# A nanobody against 3-methylmercaptopropionyl-CoA ligase

A lysine projects from a short serine-glycine-lysine loop of bacterial 3-methylmercaptopropionyl-CoA ligase, beside a helix bearing leucines and glutamates. This surface was the site for a series of nanobody mutants. All structures and outcomes here came from structure prediction, and none from laboratory measurement.

Target, possibly a single domain of the enzyme: MIISGGENVYSAEVELALLKHPDIAMAAVVGAPDEKWGERVTALIVPKQGAALTEGEIQSHCRELLAGYKVPKTVLFEAALPLTPSGKVQKGPLRERLRHQ

Starting nanobody: EVQLVESGGGLVRAGGSLRLSCAASLRTSDFGNRIMGWFRQDPGKEREFVAAIYWSDGDTSYPDSVKGRFTISKDNARNAVYLQMNNLKPEDTAVYYCAVPARRRGSPAYTYYWGQGTQVTVSS

Computed backbone of the complex, before any changes:
């Protein structure tokens, strides 16, 4: 659970909304430290091969499915995401990377 | 085409239980790192997240409003997801939608489908 601007944001909810987009292959949602929001809702996206996606397109897609405070404020595009042995995205390394940015 | 069959809704008294089920018409053996979920919505209100389950390890996520009362589960053999709802309250009244990945015939890639919903009504 991410607390952004005093609101609860469940990463799985945002991930389900993201994955509904036909050009997204993988998505992970984490909170990053933010002076204004406490936590900033951050989406890390692996596009499907050959797809061209922008942050604005992802945010617009999310606004159709989610309340505004749940829409990722930051969208980062990645070639791959780190996986656990079971095949789930490892969020620990992603949070740690965002702490140093 | 892909069809989602949501079932198990109905009218129940407060404190009662219902079990919802959702199955996709197309099957696939490869959900990868995908998640499946349930949402709910009343007319004129925002859609509310209810539960999610990760295919690969069965890990679950619930909002505080339903945690401890609702349980999501999956059946990989049937390509189905379930929502057990206990200790139902009038505020749980809504149309419940499942969200599942499915592969359209002839497509190498998954698309997420959200069903048409099943009505749950909890009377006081």
């Amino acid at each position: 659970m991410i607390i952004s601007g005093g609101e609860n944001v469940y990463s799985a909810e945002v991930e389900l909304a993201l994955l509904k987009h036909p050009d997204i292959a993988m998505a992970a949602v984490v909170g990053a430290p933010d002076e204004k929001w406490g936590e900033r809702v951050t989406a890390l996206i692996v596009p499907k091969q050959g797809a061209a996606l922008t942050e604005g397109e992802i945010q617009s897609h999310c606004r159709e499915l989610l309340a505004g405070y749940k829409v990722p404020k930051t969208v980062l595009f990645e070639a791959a995401l780190p996986l656990t042995p079971s095949g789930k995205v490892q969020k620990g390394p992603l949070r740690e990377r965002l702490r140093h940015q | 085409e892909v069809q989602l069959v949501e079932s198990g809704g109905g009218l129940v008294r407060a404190g009662g239980s219902l079990r919802l089920s959702c199955a996709a018409s197309l099957r696939t053996s490869d959900f990868g790192n995908r998640i499946m979920g349930w949402f709910r919505q009343d007319p004129g209100k925002e859609r509310e997240f209810v539960a999610a389950i990760y295919w690969s390890d069965g890990d679950t996520s619930y909002p505080d409003s339903v945690k401890g009362r609702f349980t999501i589960s999956k059946d990989n053999a049937r390509n189905a997801v379930y929502l057990q709802m206990n200790n139902l309250k009038p505020e749980d009244t809504a149309v419940y939608y499942c969200a599942v990945p499915a592969r359209r015939r002839g497509s190498p890639a998954y698309t997420y489908y959200w069903g048409q919903g099943t009505q749950v009504t909890v009377s006081s």

Numbering runs sequentially along each chain and follows no antibody scheme. At the start, the binder's Ile35, Phe39 and Tyr112 lay against the target's Leu16, while its CDR2 loop faced Glu15, Ser86 and Lys88. Below, replaced residues always belong to the binder and their contact partners to the target.

## 1. Asp59→Glu and Ala109→Gln

Asp59 in CDR2 formed a salt bridge with Lys88, and Ala109 in CDR3 rested against Lys48. With both replaced, predicted affinity increased, and this mutant became the running best.

Glu59 kept the bridge, Gln109 only grazed Lys48, and the binder's Asp57 came into contact with Lys88. The longer glutamate may have let both acids approach the lysine, although neither replacement was tried alone.

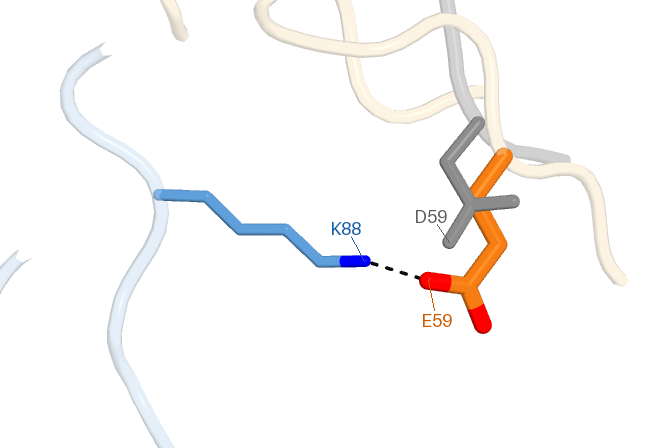
Asp59→Glu beside the target's Lys88, with the old side chain gray, the new one orange and target residues blue. In every panel, a dashed line is a polar contact in that particular model; the text follows the consensus of the predictions, so the two can differ.

## 2. Asn33→Lys and Tyr112→Trp

Asn33 in CDR1 hydrogen-bonded to the backbone of Ser86, while Tyr112 in CDR3 covered Leu16 and Leu19. Predicted affinity decreased sharply, leaving mutant 1 the running best.

No reliable binding pose emerged. Lysine might have been repelled by the target's nearby Lys88, or tryptophan might have been too broad for the leucine patch.

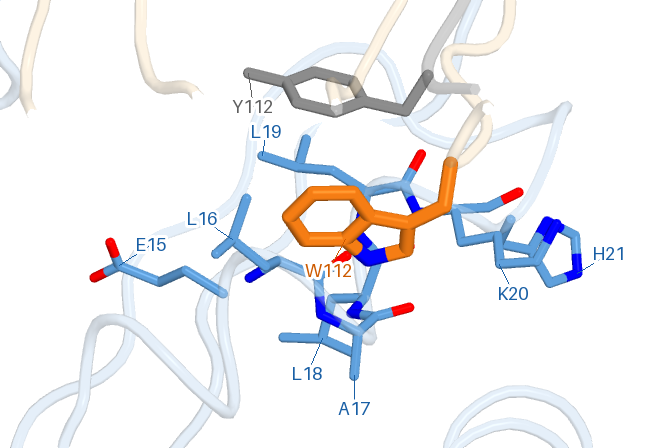
Tyr112→Trp, laid onto the earlier pose, near the target's Leu16, Leu19 and Lys20.

## 3. Ser56→Leu, Asp57→Tyr and Tyr112→Phe

In CDR2, Ser56 touched Ser86 and Lys88, and Asp57 paired with the charge of Lys88. Tyr112 lay on the two leucines. The mutant was discarded after a large decrease in predicted affinity.

Its position on the target was uncertain. Phenylalanine preserves the ring but lacks the hydroxyl, and the CDR2 replacements added bulk while removing a charge; their effects could not be separated.

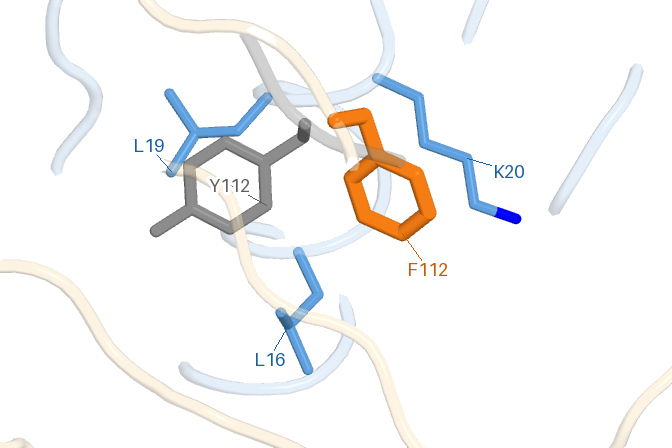
Tyr112→Phe with the target's Leu16, Leu19 and Lys20.

## 4. Asn33→Lys, Tyr54→Phe and Ser56→Phe

Tyr54 in CDR2 hydrogen-bonded to Glu15 and leaned on Lys88, while Asn33 and Ser56 both met Ser86. Predicted affinity decreased steeply, so the running best stood.

The complex could not be modelled with confidence. Phenylalanine at 54 cannot donate a side-chain hydrogen bond to glutamate, and the other replacements may have crowded the Ser86 loop.

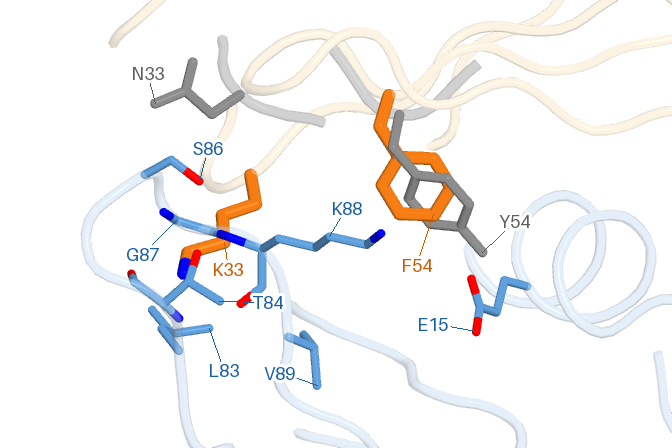
Tyr54→Phe and Asn33→Lys, laid onto the earlier pose, near the target's Glu15, Ser86 and Lys88.

## 5. Tyr54→Ser, Ser61→Asp and Tyr110→Glu

Besides Tyr54, the partner of Glu15, these replacements involved Ser61, which brushed Tyr10 and Ala12, and Tyr110, which made a backbone hydrogen bond with Lys48. The result was a large decrease in predicted affinity, and nothing was kept.

No dependable pose was found. Serine has a hydroxyl but probably lacks the reach to deliver it to Glu15, and Asp61 added negative charge near an acidic helix.

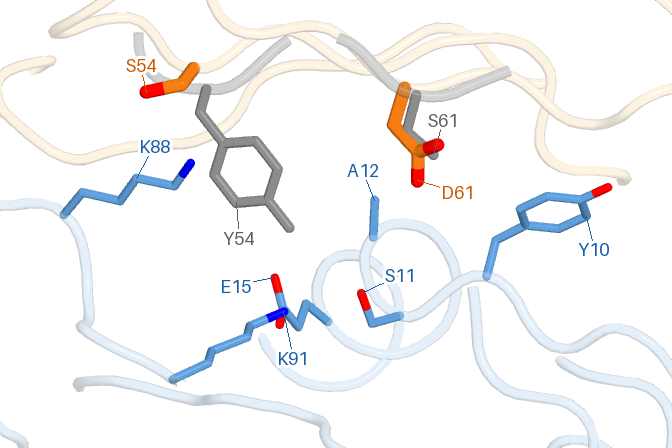
Tyr54→Ser and Ser61→Asp, laid onto the earlier pose, near the target's Tyr10, Ala12, Glu15 and Lys88.

## 6. Tyr54→Lys and Tyr112→Trp

One tyrosine had bonded to Glu15, and the other had covered Leu16 and Leu19. Predicted affinity decreased greatly, and mutant 1 stayed ahead.

The binder found no settled placement. Lysine could in principle pair with Glu15, but it would also sit near the like charge of Lys88. Tryptophan at 112 remained an equally possible cause.

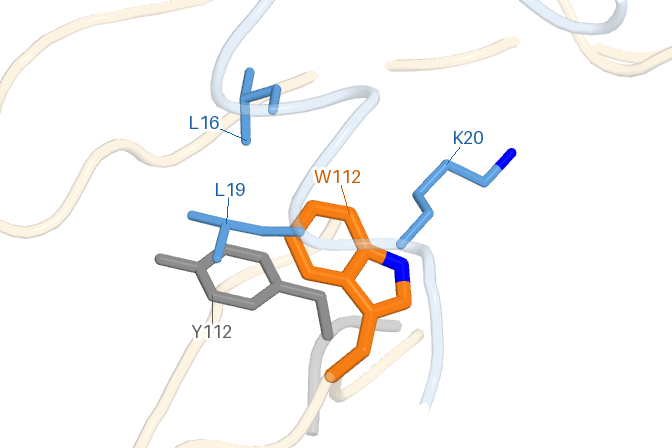
Tyr112→Trp against the target's Leu16, Leu19 and Lys20.

## 7. Ile35→Val, Ser61→Asp and Tyr112→Ala

Ile35 in CDR1 contacted Ala12 and Leu16, Ser61 skimmed Tyr10 and Ala12, and Tyr112 lay over the leucines. A steep decrease in predicted affinity ruled this mutant out.

Its pose was unresolved. Valine and alanine both withdrew nonpolar surface from around Leu16, plausibly leaving the helix poorly covered.

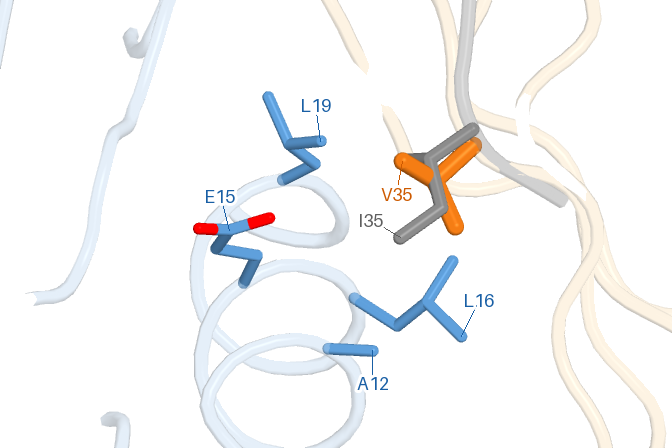
Ile35→Val, laid onto the earlier pose, facing the target's Ala12, Glu15, Leu16 and Leu19.

## 8. Ile35→Phe and Tyr112→Arg

Both original residues touched Leu16, with Ile35 also reaching Ala12 and Tyr112 reaching Leu19. Predicted affinity decreased by a wide margin, and the running best was unchanged.

Modelling gave no trustworthy complex. A rigid ring may not have fitted where isoleucine sat, and arginine brought positive charge to a greasy patch bordered by the target's Lys20.

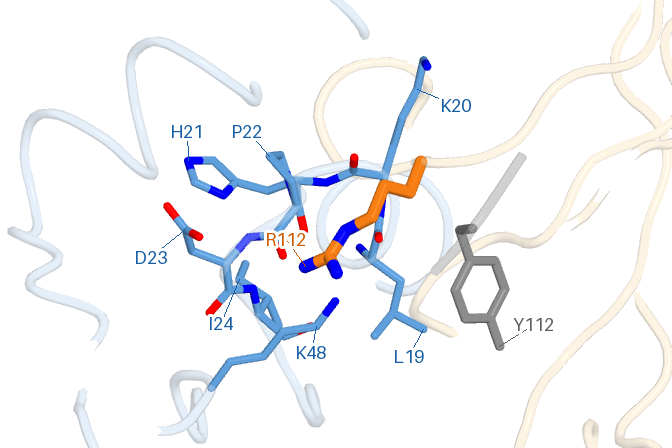
Tyr112→Arg, laid onto the earlier pose, near the target's Leu19, Lys20, Asp23 and Lys48.

## 9. Arg34→Leu, Asp57→Tyr and Ala99→Leu

Arg34 in CDR1 had no persistent partner, Asp57 formed a salt bridge with Lys88, and Ala99 in CDR3 just reached Leu16. Predicted affinity increased, and all three replacements entered the new running best.

Leu99 pressed against Leu16 and Lys20, Tyr57 lay along Gly87 and Lys88, and Leu34 still had no regular partner. The binder's Ile35 shifted from Ala12 toward Glu15 and Leu19, and its Asn33 met Met26. Its Tyr54 lost contact with Lys88, as did its Trp114 with Leu65.

Fuller nonpolar coverage probably outweighed the lost salt bridge, since a lysine's hydrocarbon stem is itself a packing surface. No single replacement could be credited, but Tyr57, also present in mutant 3, was evidently tolerable in this company.

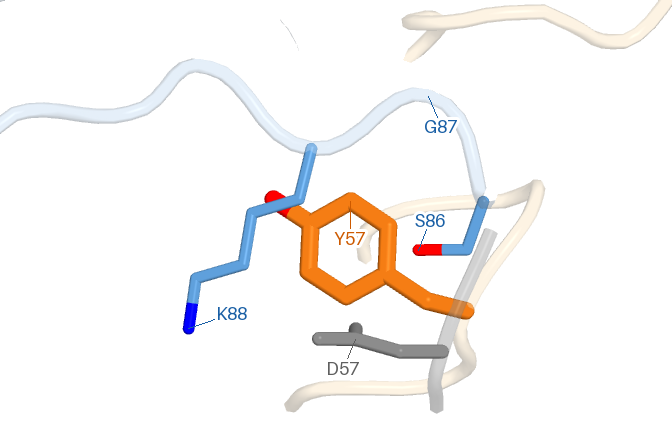
Asp57→Tyr beside the target's Ser86, Gly87 and Lys88.

## 10. Gly32→Pro, Asn33→Ser and Tyr112→Gln

In the running best, Gly32 grazed Gly87 and Asn33 touched Met26. Tyr112 spanned Leu16, Leu19 and Lys20, with a backbone hydrogen bond to the last. Predicted affinity decreased sharply, so mutant 9 held its place.

Pro32 and Ser33 made no lasting contacts. Gln112 kept Leu19 and Lys20 but lost Leu16 and the hydrogen bond. The binder's Ile35 slid back toward Ala12, its Leu99 left Lys20, and its framework residues Phe39 and Phe49 gained helix contacts. This suggested a shift away from the favored packing.

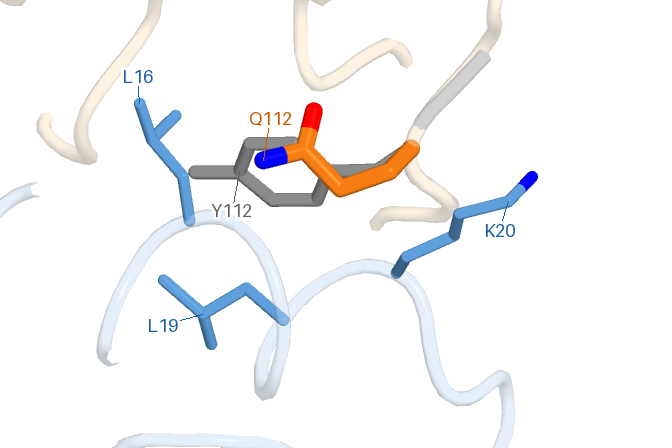
Tyr112→Gln with the target's Leu16, Leu19 and Lys20.

## 11. Gln109→Ala and Tyr112→His

Gln109 now rested on Lys48, and Tyr112 covered the leucines and Lys20. This pair brought a large decrease in predicted affinity and was dropped.

No convincing pose remained. Alanine at 109 had been compatible with the starting complex, which cast more suspicion on histidine, a smaller and more polar ring than tyrosine.

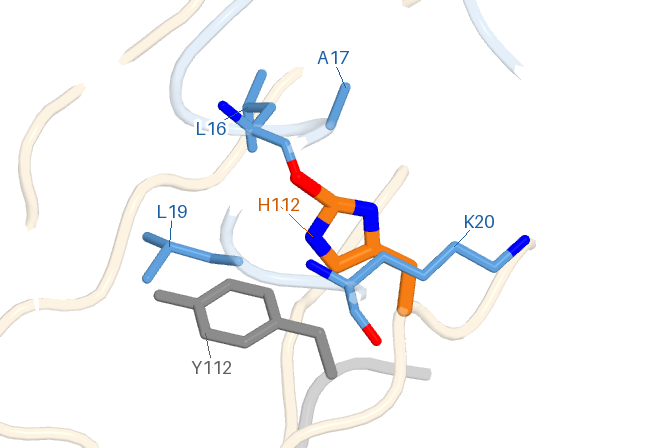
Tyr112→His near the target's Leu16, Ala17, Leu19 and Lys20.

## 12. Gly32→Leu, Tyr54→Leu and Tyr57→Arg

Gly32 lightly touched Gly87, Tyr54 contacted Ala12 while bonding to Glu15, and Tyr57 lay along Gly87 and Lys88. Predicted affinity decreased heavily, and mutant 9 was retained.

The arrangement of the partners was uncertain. Leucine at 54 offered Glu15 no donor, and Arg57 may have repelled Lys88.

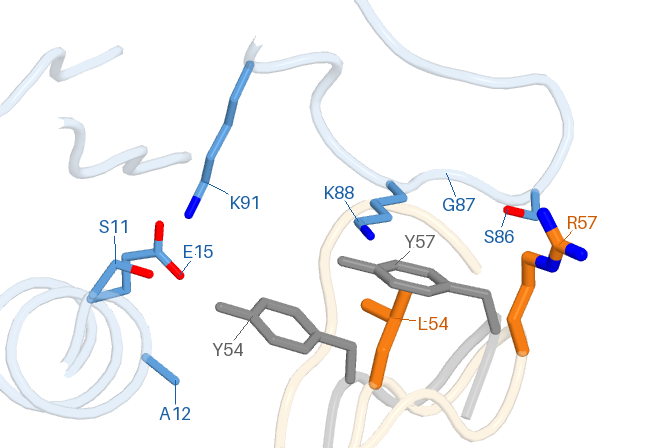
Tyr54→Leu and Tyr57→Arg near the target's Ala12, Glu15, Gly87 and Lys88.

## 13. Gly32→Glu, Asn33→Ser and Ser56→Gly

Gly32 sat by Gly87, Asn33 touched Met26, and Ser56 hydrogen-bonded to the backbone of Ser86. A large decrease in predicted affinity followed, and the mutant was set aside.

It could not be placed reliably, although the binder's Tyr54 and Tyr112 were intact. Losing the serine hydroxyl, or a glycine that may have shaped CDR1, could have loosened the hold on this edge of the site.

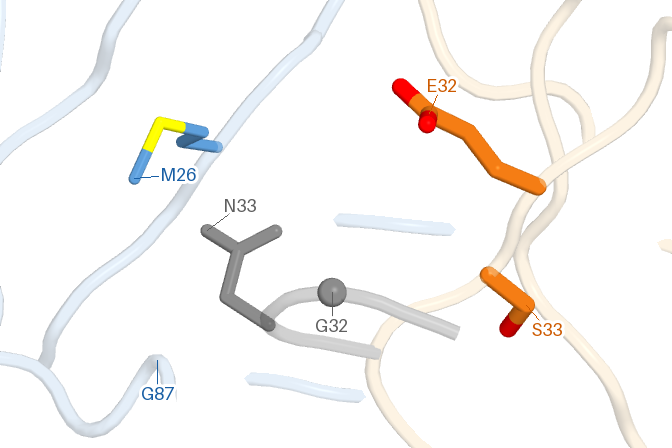
Asn33→Ser and Gly32→Glu, laid onto the earlier pose, near the target's Met26 and Gly87.

## 14. Ile35→Asn, Tyr54→Phe and Leu99→Val

Ile35 contacted Glu15, Leu16 and Leu19, Tyr54 bonded to Glu15, and Leu99 met Leu16 and Lys20. Predicted affinity decreased far below that of mutant 9, which remained the running best.

No well-defined complex formed in the model. The replacements put a polar amide against leucines, removed a hydrogen-bond donor and shortened a packing group, any of which could have contributed.

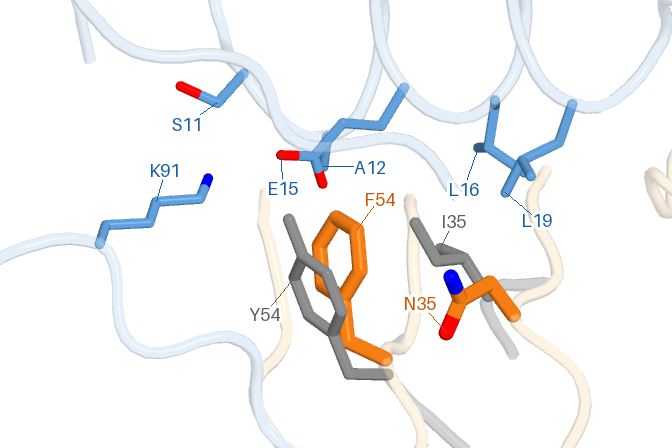
Tyr54→Phe and Ile35→Asn, laid onto the earlier pose, near the target's Ala12, Glu15, Leu16 and Leu19.

## 15. Tyr54→Asn, Ser56→Arg and Tyr57→Phe

Within CDR2, Tyr54 engaged Ala12 and Glu15, Ser56 bonded to the Ser86 backbone, and Tyr57 covered Gly87 and Lys88. Predicted affinity decreased greatly, and none of the three was adopted.

Arg56 still bonded to the Ser86 backbone, and Phe57 lay along Ser86, Gly87 and Lys88. Asn54, however, had no stable contact, and the binder's Asn33 moved from Met26 to Lys88. Loss of the Glu15 bond was the likeliest cause, though it was not isolated.

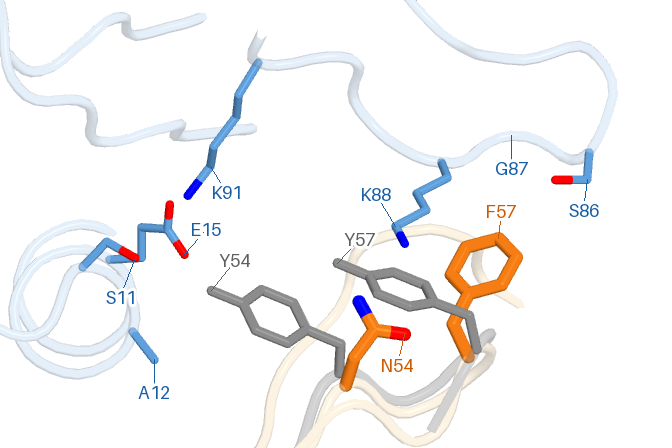
Tyr57→Phe and Tyr54→Asn near the target's Glu15, Ser86, Gly87 and Lys88.

## 16. Gly37→His, Tyr54→Gln and Gln109→Lys

Gly37 made glancing contact with Leu16, Tyr54 met Ala12 and Glu15, and Gln109 lay against Lys48. Predicted affinity decreased steeply, and the running best stood.

The pose was again doubtful. Histidine may have crowded Leu16, glutamine is shorter than tyrosine, and Lys109 set one positive charge beside another.

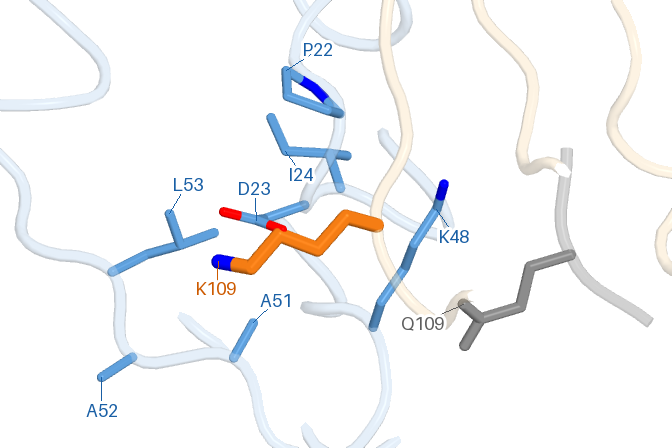
Gln109→Lys, laid onto the earlier pose, near the target's Asp23 and Lys48.

## What the target wants from a binder

Mutant 9 was the best overall, with a confidently modelled interface and a large increase in predicted affinity over the start. It carried Arg34→Leu, Asp57→Tyr, Asp59→Glu, Ala99→Leu and Ala109→Gln.

Final nanobody: EVQLVESGGGLVRAGGSLRLSCAASLRTSDFGNLIMGWFRQDPGKEREFVAAIYWSYGETSYPDSVKGRFTISKDNARNAVYLQMNNLKPEDTAVYYCLVPARRRGSPQYTYYWGQGTQVTVSS

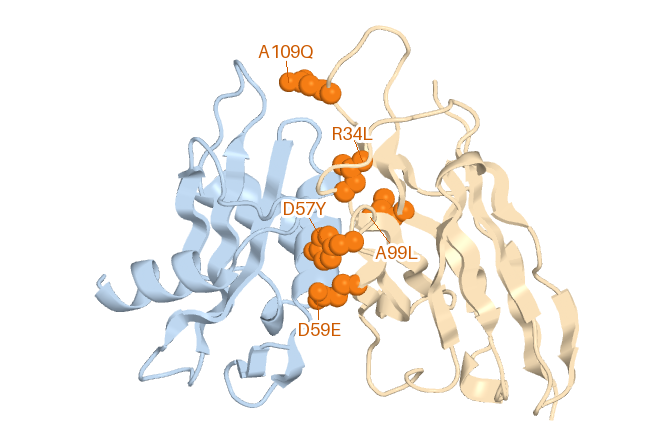
The final complex, with the target pale blue, the binder pale orange and side chains that differ from the start as orange spheres.

The predictions favored nonpolar coverage of the target's Leu16, Leu19 and Lys20, shared among the binder's Ile35, Phe39, Leu99 and Tyr112. They also favored tyrosine at binder position 54, long enough to hydrogen-bond to Glu15. At the target's Ser86–Lys88 loop, the preferred combination was a hydrogen-bond donor at 56, an aromatic ring at 57 and glutamate at 59 for the lysine's charge. The binder's Phe49, Pro63 and Asp64 held Tyr10, its Gln109 and Tyr110 met Lys48, and its Asn33 touched Met26.

Every mutant that replaced Tyr54 or Tyr112, even with phenylalanine, suffered a large decrease in predicted affinity, though always alongside other replacements. With that caveat, the predictions favored keeping both tyrosines and Ile35, and avoiding smaller or more polar groups over the leucines, positive charges facing Lys48 or Lys88, and changes to the binder's Gly32, Asn33 and Ser56.